User: What does this starting design look like, and how does it sit on its target?

Target, a CheY or CheY-like receiver domain from Halobacteria: MDGVVDVLVVDDNPGDRRFIEESLENSLLEETVRSVPSEGEALDVVSHRSGSEEAPGPDVILLDWNVSNEGGDELVDTAKSGNSPVLVVVMTGANPELSDMESAVPQADMYVQKPTETEGYVEMLRSVISDR

Starting minibinder: NSRDNELLTEEEKERARELLKEILKKLKEESDSDVDEEEINEVIDGFLNSEIATIRFAKEFAAILVRYVVPDADEAEVDELADKVVKALEENN

This is the structural model for those sequences.
Amino acid sequence: MDGVVDVLVVDDNPGDRRFIEESLENSLLEETVRSVPSEGEALDVVSHRSGSEEAPGPDVILLDWNVSNEGGDELVDTAKSGNSPVLVVVMTGANPELSDMESAVPQADMYVQKPTETEGYVEMLRSVISDR
Amino acid sequence: NSRDNELLTEEEKERARELLKEILKKLKEESDSDVDEEEINEVIDGFLNSEIATIRFAKEFAAILVRYVVPDADEAEVDELADKVVKALEENN
């Protein structure tokens, strides 16, 4: 029970969402994963968080760059204003300049390139968690 | 071969869309799968529109699609079908 990581994936591409969900479902990590296609739906999830340990809130948000570039800073601000700490990882399939991503979503904890293999998502999540 | 890291061209994507839809529709019918065909098509289109739609990504994704349609397929069957999908994409037919 303790140590189960709640992961929220925010990505408007249904293929990428399926790929990420399947990658993490087969992992050795103890996690639950859900995905939403938009900032609005992500905001709904983070706004329903409570301060209790039993509350169903995300511990990690994997945020697609395309979504973050259209207003992701509000999502990150809202998620980090809650009662529990949240790690935010911005993901890109393209190669934008790091400074561009940091300017658009300055409160994100990491900026990574999307892996092309399922093990890549598992390794990325493991790295994010261990760095914190 | 290092072509695995090359992005699919728009022509390859169009052929891949038709090929994947036909293969997975046939797999769905042969397996009596309950999976919604419209959902399969939406995921295929999402995959082909991905910024990382390389041959390597297509191989991994094909395996995911096979398991999505046939959850009980064993690993060898999944790998065999995924390899066939990738080979068909690479043949430029």

Advisor: The structures and binding changes here all come from computation, and none is an experimental observation. The binder uses its second and third helices and the loop between them. Helix 2 runs past the target's Asn13, Pro14 and Arg18. The loop reaches the target's Asp16, Asn66, Gly93 and Lys114. Helix 3 covers the target's Gly15 and Phe19 and extends to Thr116, Glu117 and Thr118.

User: What does the swap F57Y do?

Advisor: It is expected to help, and this mutant becomes the working design. The binder's Phe57, in helix 3, lies against the target's Phe19 and Thr116. Tyrosine keeps both contacts and adds a hydrogen bond to the target's Asp16. The likely advantage is that its hydroxyl finds a carboxylate partner while the ring keeps its packing.

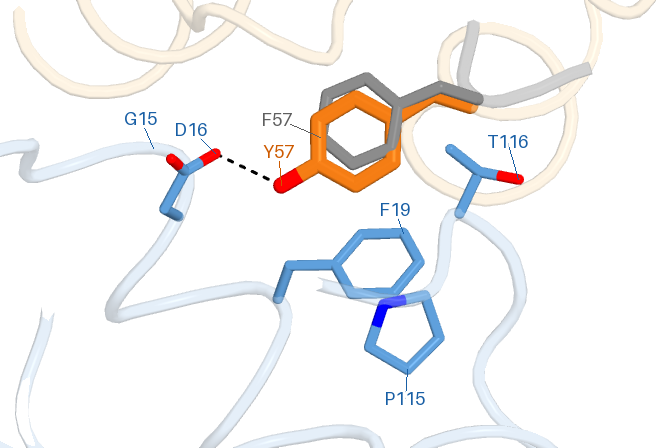
F57Y near the target's Asp16, Phe19 and Thr116, with the old side chain in gray, the new one in orange and target residues in blue. Here and below, any dashes link polar atoms that lie close in one sampled model; the text counts only contacts that most of the models share.

User: What about Y68H?

Advisor: Little change is expected, so Tyr68 stays. Farther along helix 3, this tyrosine rests against the target's Arg18, whereas histidine forms a hydrogen bond to it. The polar contact seems to be a fair exchange for the larger ring's packing.

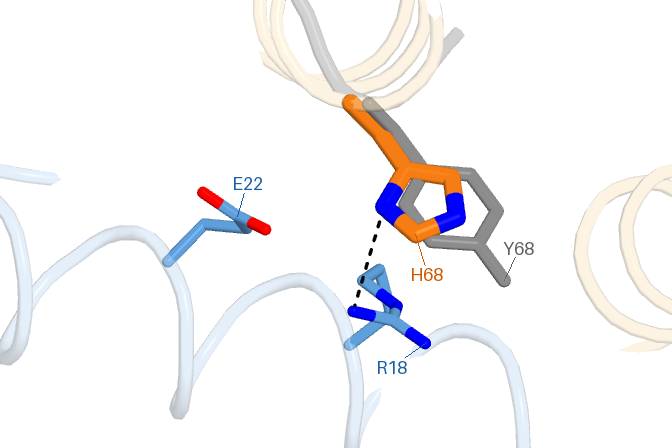
Y68H beside the target's Arg18 and Glu22.

User: How does Y57R compare?

Advisor: This swap is expected to hurt, and the working design keeps Tyr57. Arginine makes a salt bridge with the target's Asp16, still touches Phe19 and hydrogen-bonds to the backbone of Pro115, but it loses Thr116. The new polar contacts apparently do not repay the loss of a rigid ring, perhaps because a flexible, charged side chain is costly to hold still and strip of water.

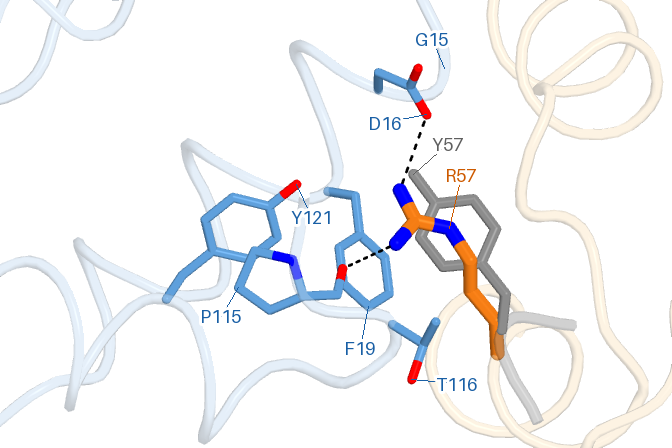
Y57R among the target's Asp16, Phe19, Pro115 and Thr116.

User: And Y57W?

Advisor: Tryptophan is expected to hurt, so it is dropped. It preserves the packing with the target's Phe19 and Thr116 but gives up the hydrogen bond to Asp16. Of the four residues compared here, only tyrosine combines all of these, which probably explains its lead.

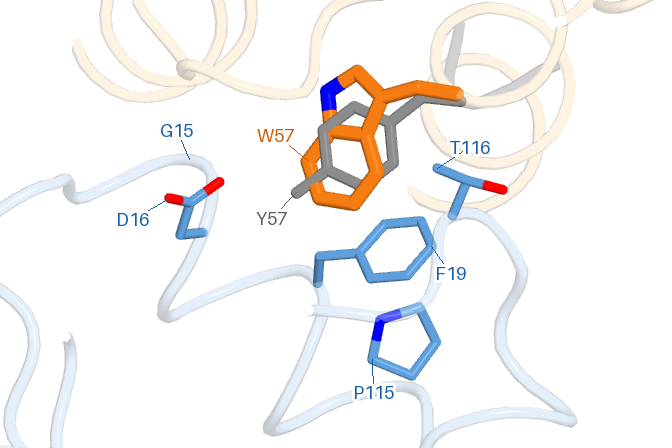
Y57W with the target's Asp16, Phe19 and Thr116.

User: What happens with N49S?

Advisor: Predicted binding stays about level, and Asn49 remains. This helix 2 residue only grazes the target's Asn13, while serine hydrogen-bonds to it. A bond at the rim may just replace one with water, for little net gain.

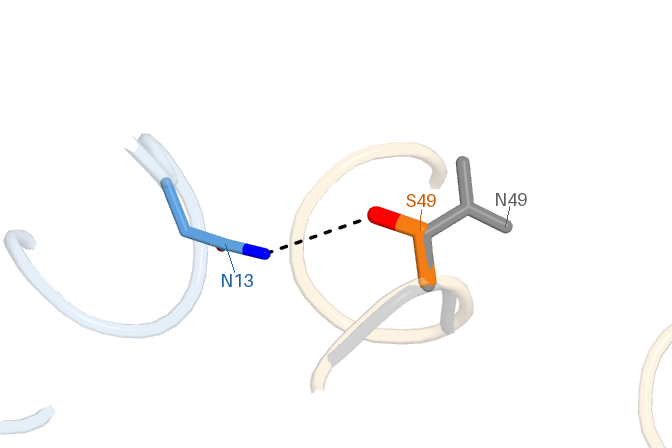
N49S next to the target's Asn13.

User: How does E60T fare?

Advisor: It is expected to be roughly neutral and is not carried forward. The binder's Glu60, in helix 3, touches the target's Phe19 and Glu117 and hydrogen-bonds to Thr118, but it also puts its negative charge near that of Glu117. Threonine retains only the Phe19 contact. Relief from repulsion may offset the lost interactions.

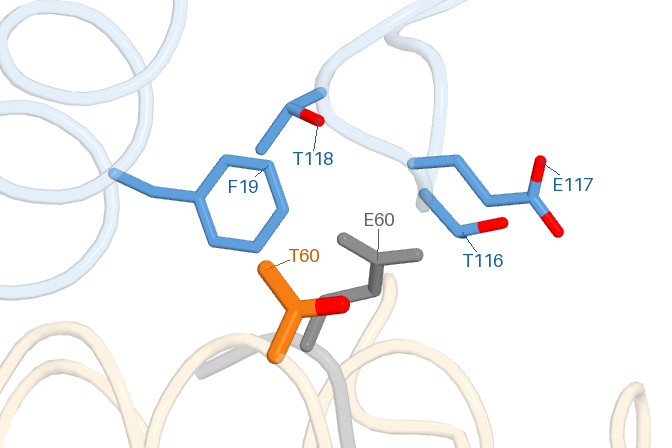
E60T near the target's Phe19, Glu117 and Thr118.

User: What is the prediction for F61L?

Advisor: The swap is expected to hurt, leaving Phe61 in place. Its ring, on helix 3, sits snugly against the target's Gly15 and Phe19, and leucine hardly reaches either. Glycine has no side chain, so it offers a flat patch that a broad ring probably covers better than a smaller, branched group.

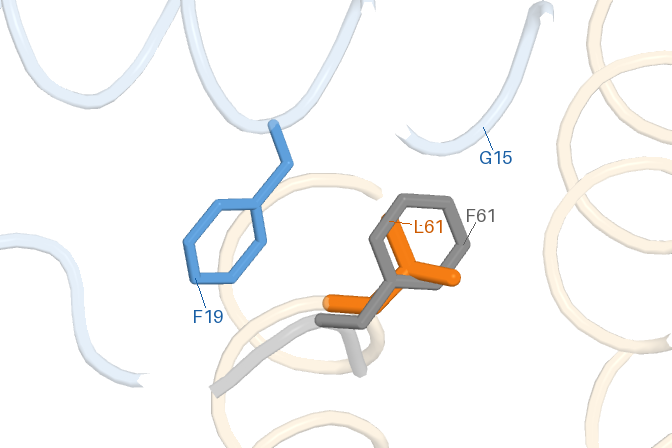
F61L facing the target's Gly15 and Phe19.

User: What about E51Q, in the loop?

Advisor: No real difference is expected, so the working design keeps Glu51. Glutamate hydrogen-bonds to the target's Asn66 and leans on Gly93. Glutamine loses that bond but lies against both Gly93 and Ala94, which suggests the negative charge is dispensable.

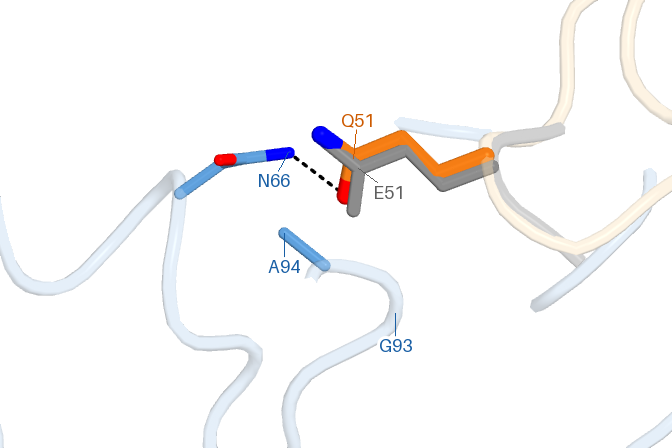
E51Q with the target's Asn66, Gly93 and Ala94.

User: What does G46K do?

Advisor: It is expected to hurt badly and is discarded. The binder's Gly46 brings helix 2 close enough for a backbone hydrogen bond to the target's Asn13. The lysine mutant has no reliable predicted placement, so its contacts cannot be read. A plausible inference is that this close approach leaves no room for a long side chain.

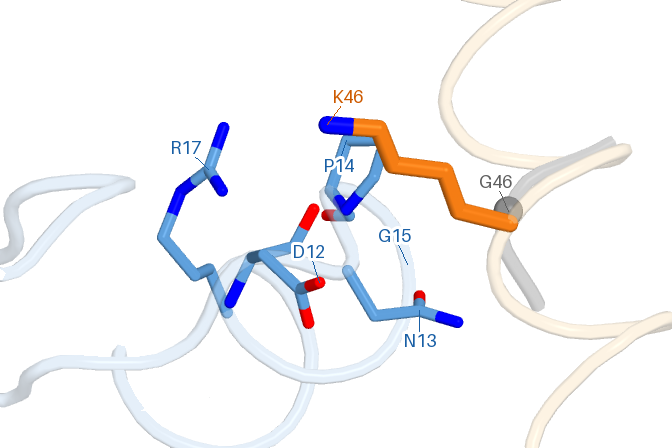
G46K laid onto the earlier design's pose, near the target's Asn13, Pro14 and Gly15.

User: And S50P?

Advisor: A large drop in binding is expected, so Ser50 stays. This loop serine hydrogen-bonds to the target's Asp16. With proline, how the binder sits becomes uncertain. Proline has neither a hydroxyl nor a backbone NH to donate, and it restricts the backbone, so it could both remove the bond and distort the loop.

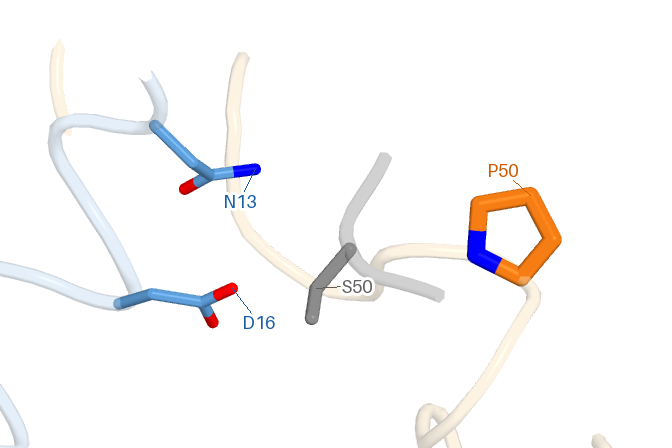
S50P laid onto the earlier design's pose, beside the target's Asn13 and Asp16.

User: What comes of Y68W?

Advisor: This one is expected to help, and the working design now carries Trp68 along with Tyr57. Both the old and new rings lie against the target's Arg18, so the contacts alone do not explain the gain. Tryptophan's broader, electron-rich face may suit the arginine better, which would also fit the lack of gain from the smaller histidine.

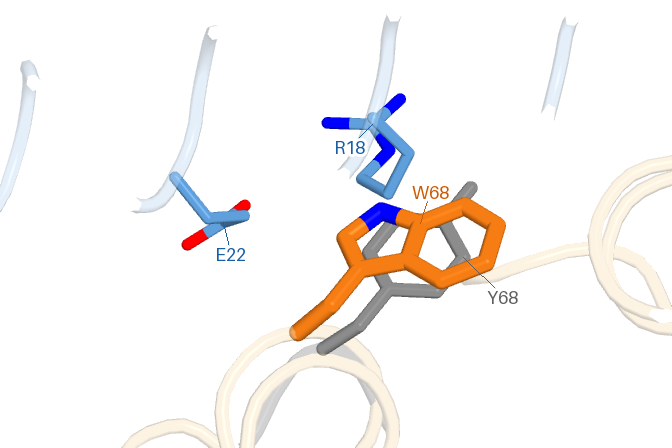
Y68W alongside the target's Arg18 and Glu22.

User: Does A73V change anything?

Advisor: Essentially no effect is expected, and Ala73 is kept. It lies in a loop beyond helix 3, where neither alanine nor valine makes lasting contact with the target.

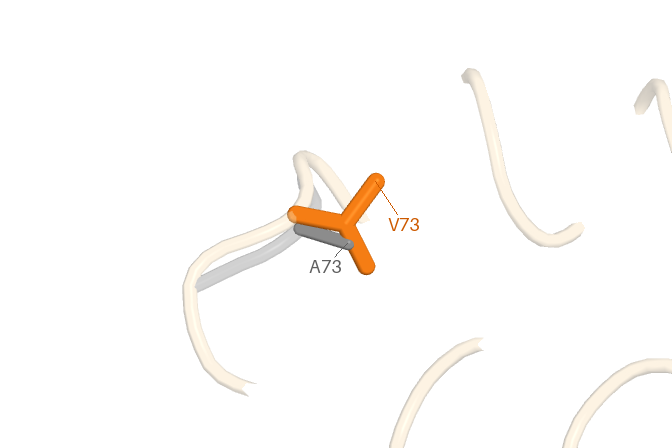
A73V, with no target residue close enough to be drawn.

User: What about I64A?

Advisor: The mutant is expected to bind about as well as the working design, which keeps Ile64. This helix 3 residue touches the target's Phe19, Glu22 and Thr118. Alanine loses Thr118 but still meets the others, so the extra bulk seems to add little.

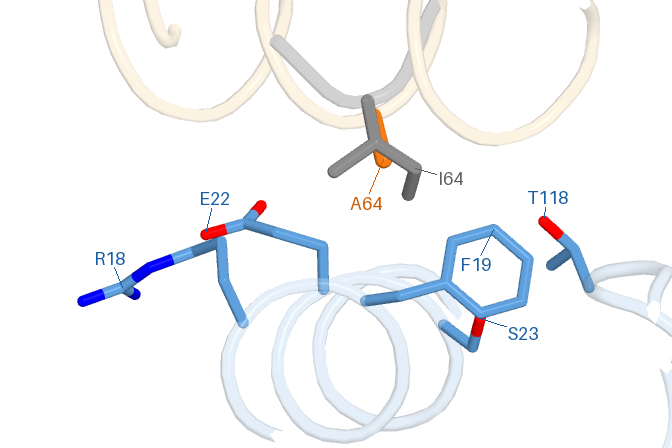
I64A near the target's Phe19, Glu22 and Thr118.

User: And I64G?

Advisor: Again the expected effect is about neutral, and Ile64 stays. Glycine gives up the isoleucine's packing and only brushes the target's Glu22. Elsewhere, the salt bridge from the binder's Glu39 to the target's Arg18 disappears, as does the unfavorable closeness of the binder's Glu60 to the target's Glu117. These changes may partly cancel, but together with alanine the result suggests that position 64 carries little of the interface.

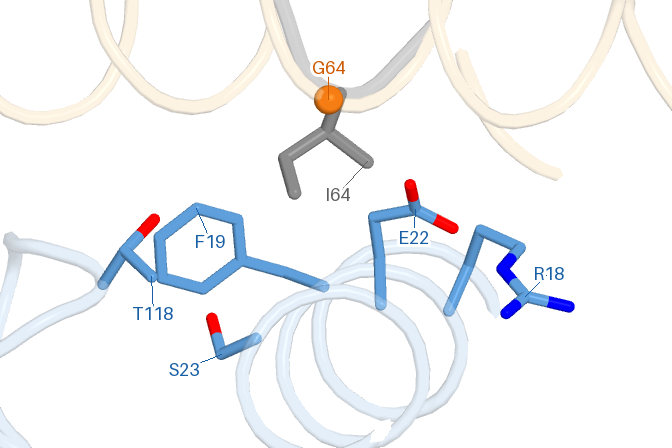
I64G with the target's Arg18, Phe19, Glu22 and Thr118.

User: How does S50K fare?

Advisor: It is expected to hurt severely, so it is set aside. Serine's hydrogen bond to the target's Asp16 goes, and lysine makes only glancing contact with Asp16 and Lys114, without a salt bridge. The binder's Glu51 also loses its bond to the target's Asn66, and its Ile52 loses contact with Thr116. Taken with proline, this suggests that a small hydrogen-bond donor here helps seat the whole loop.

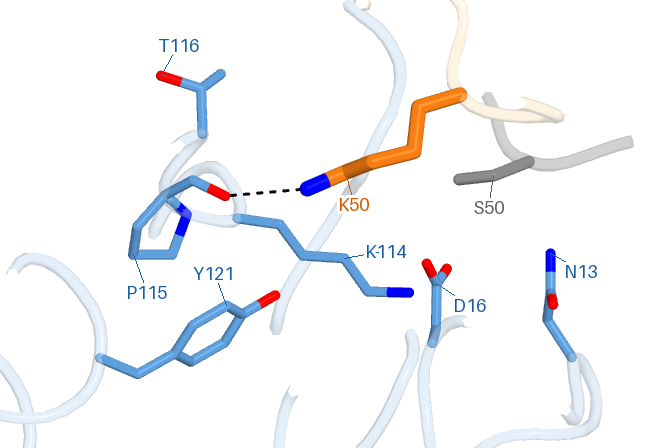
S50K among the target's Asp16, Lys114 and Thr116.

User: What does F47Y do?

Advisor: Tyrosine is expected to hurt here, and Phe47 is retained. Either ring, on helix 2, only skims the target's Asn13 and Gly15, so the contacts offer no clear reason. The added hydroxyl gains no bond to the target and might disturb the binder's own packing.

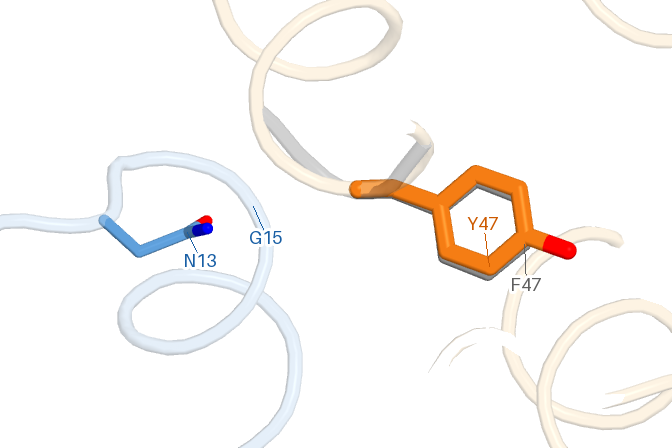
F47Y near the target's Asn13 and Gly15.

User: And K59R?

Advisor: Predicted binding is much the same, so Lys59 stays. The swap preserves the positive charge at a helix 3 position where neither side chain consistently reaches the target.

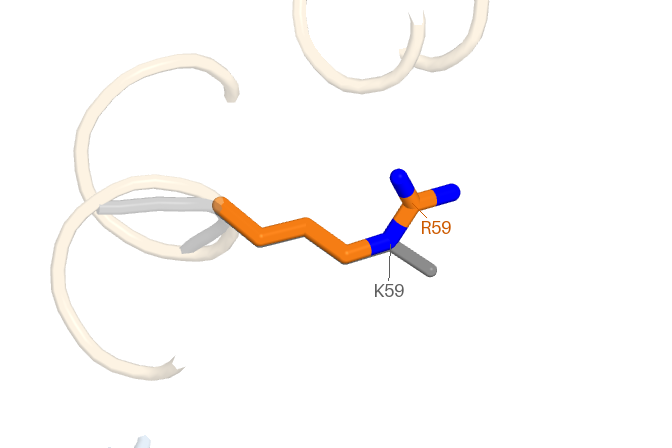
K59R, with no target residue near enough to be shown.

User: What happens with I52Y?

Advisor: It is expected to hurt, and the working design keeps Ile52. This loop residue nestles against the target's Gly93, Lys114 and Thr116. Tyrosine hydrogen-bonds to Asp16 and Lys114 and touches Gly93, but loses Thr116. Meanwhile, the binder's Ser50 and Glu51 lose their bonds to the target's Asp16 and Asn66, and its Glu60 is no longer close to the target's Glu117. The larger ring seems to win its own bonds at its neighbors' expense.

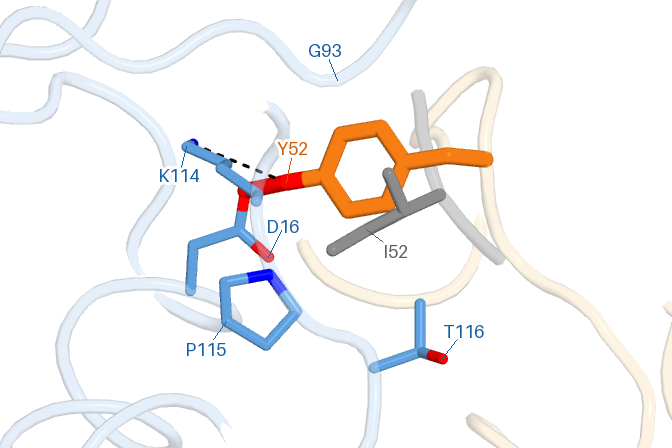
I52Y with the target's Asp16, Gly93, Lys114 and Thr116.

User: Which design comes out best overall?

Advisor: The one carrying F57Y+Y68W. It is predicted to bind far better than the starting design, with a confidently modelled interface.

Final sequence: NSRDNELLTEEEKERARELLKEILKKLKEESDSDVDEEEINEVIDGFLNSEIATIRYAKEFAAILVRWVVPDADEAEVDELADKVVKALEENN

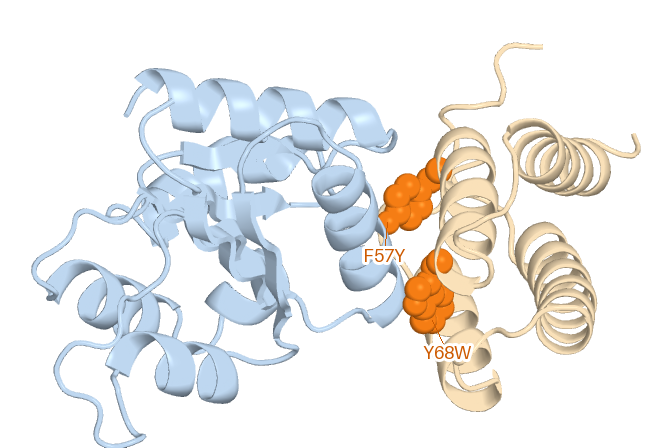
The whole final complex, with the target in pale blue, the binder in pale orange and the side chains changed by F57Y+Y68W as orange spheres.

User: So what does this target want from a binder?

Advisor: The predictions favor aromatic side chains along the binder's helix 3: tyrosine at 57 to meet the target's Phe19 and Thr116 while bonding to Asp16, phenylalanine at 61 over Gly15 and Phe19, and tryptophan at 68 against Arg18. In helix 2 and the loop, they favor a compact fit, with Gly46 close to the target's Asn13, Ser50 bonded to Asp16 and Ile52 against Gly93, Lys114 and Thr116. The binder's Glu39 and Arg56 form salt bridges with the target's Arg18 and Glu117, though no swap tests them directly.

Binder positions 49, 51, 59, 60, 64 and 73 tolerate the swaps tried. The predictions argue most strongly against lysine at 46 and lysine or proline at 50. They also disfavor leucine at 61, arginine or tryptophan at 57, and tyrosine at 47 or 52. A new polar contact appears most useful when it leaves the existing packing and neighboring bonds intact.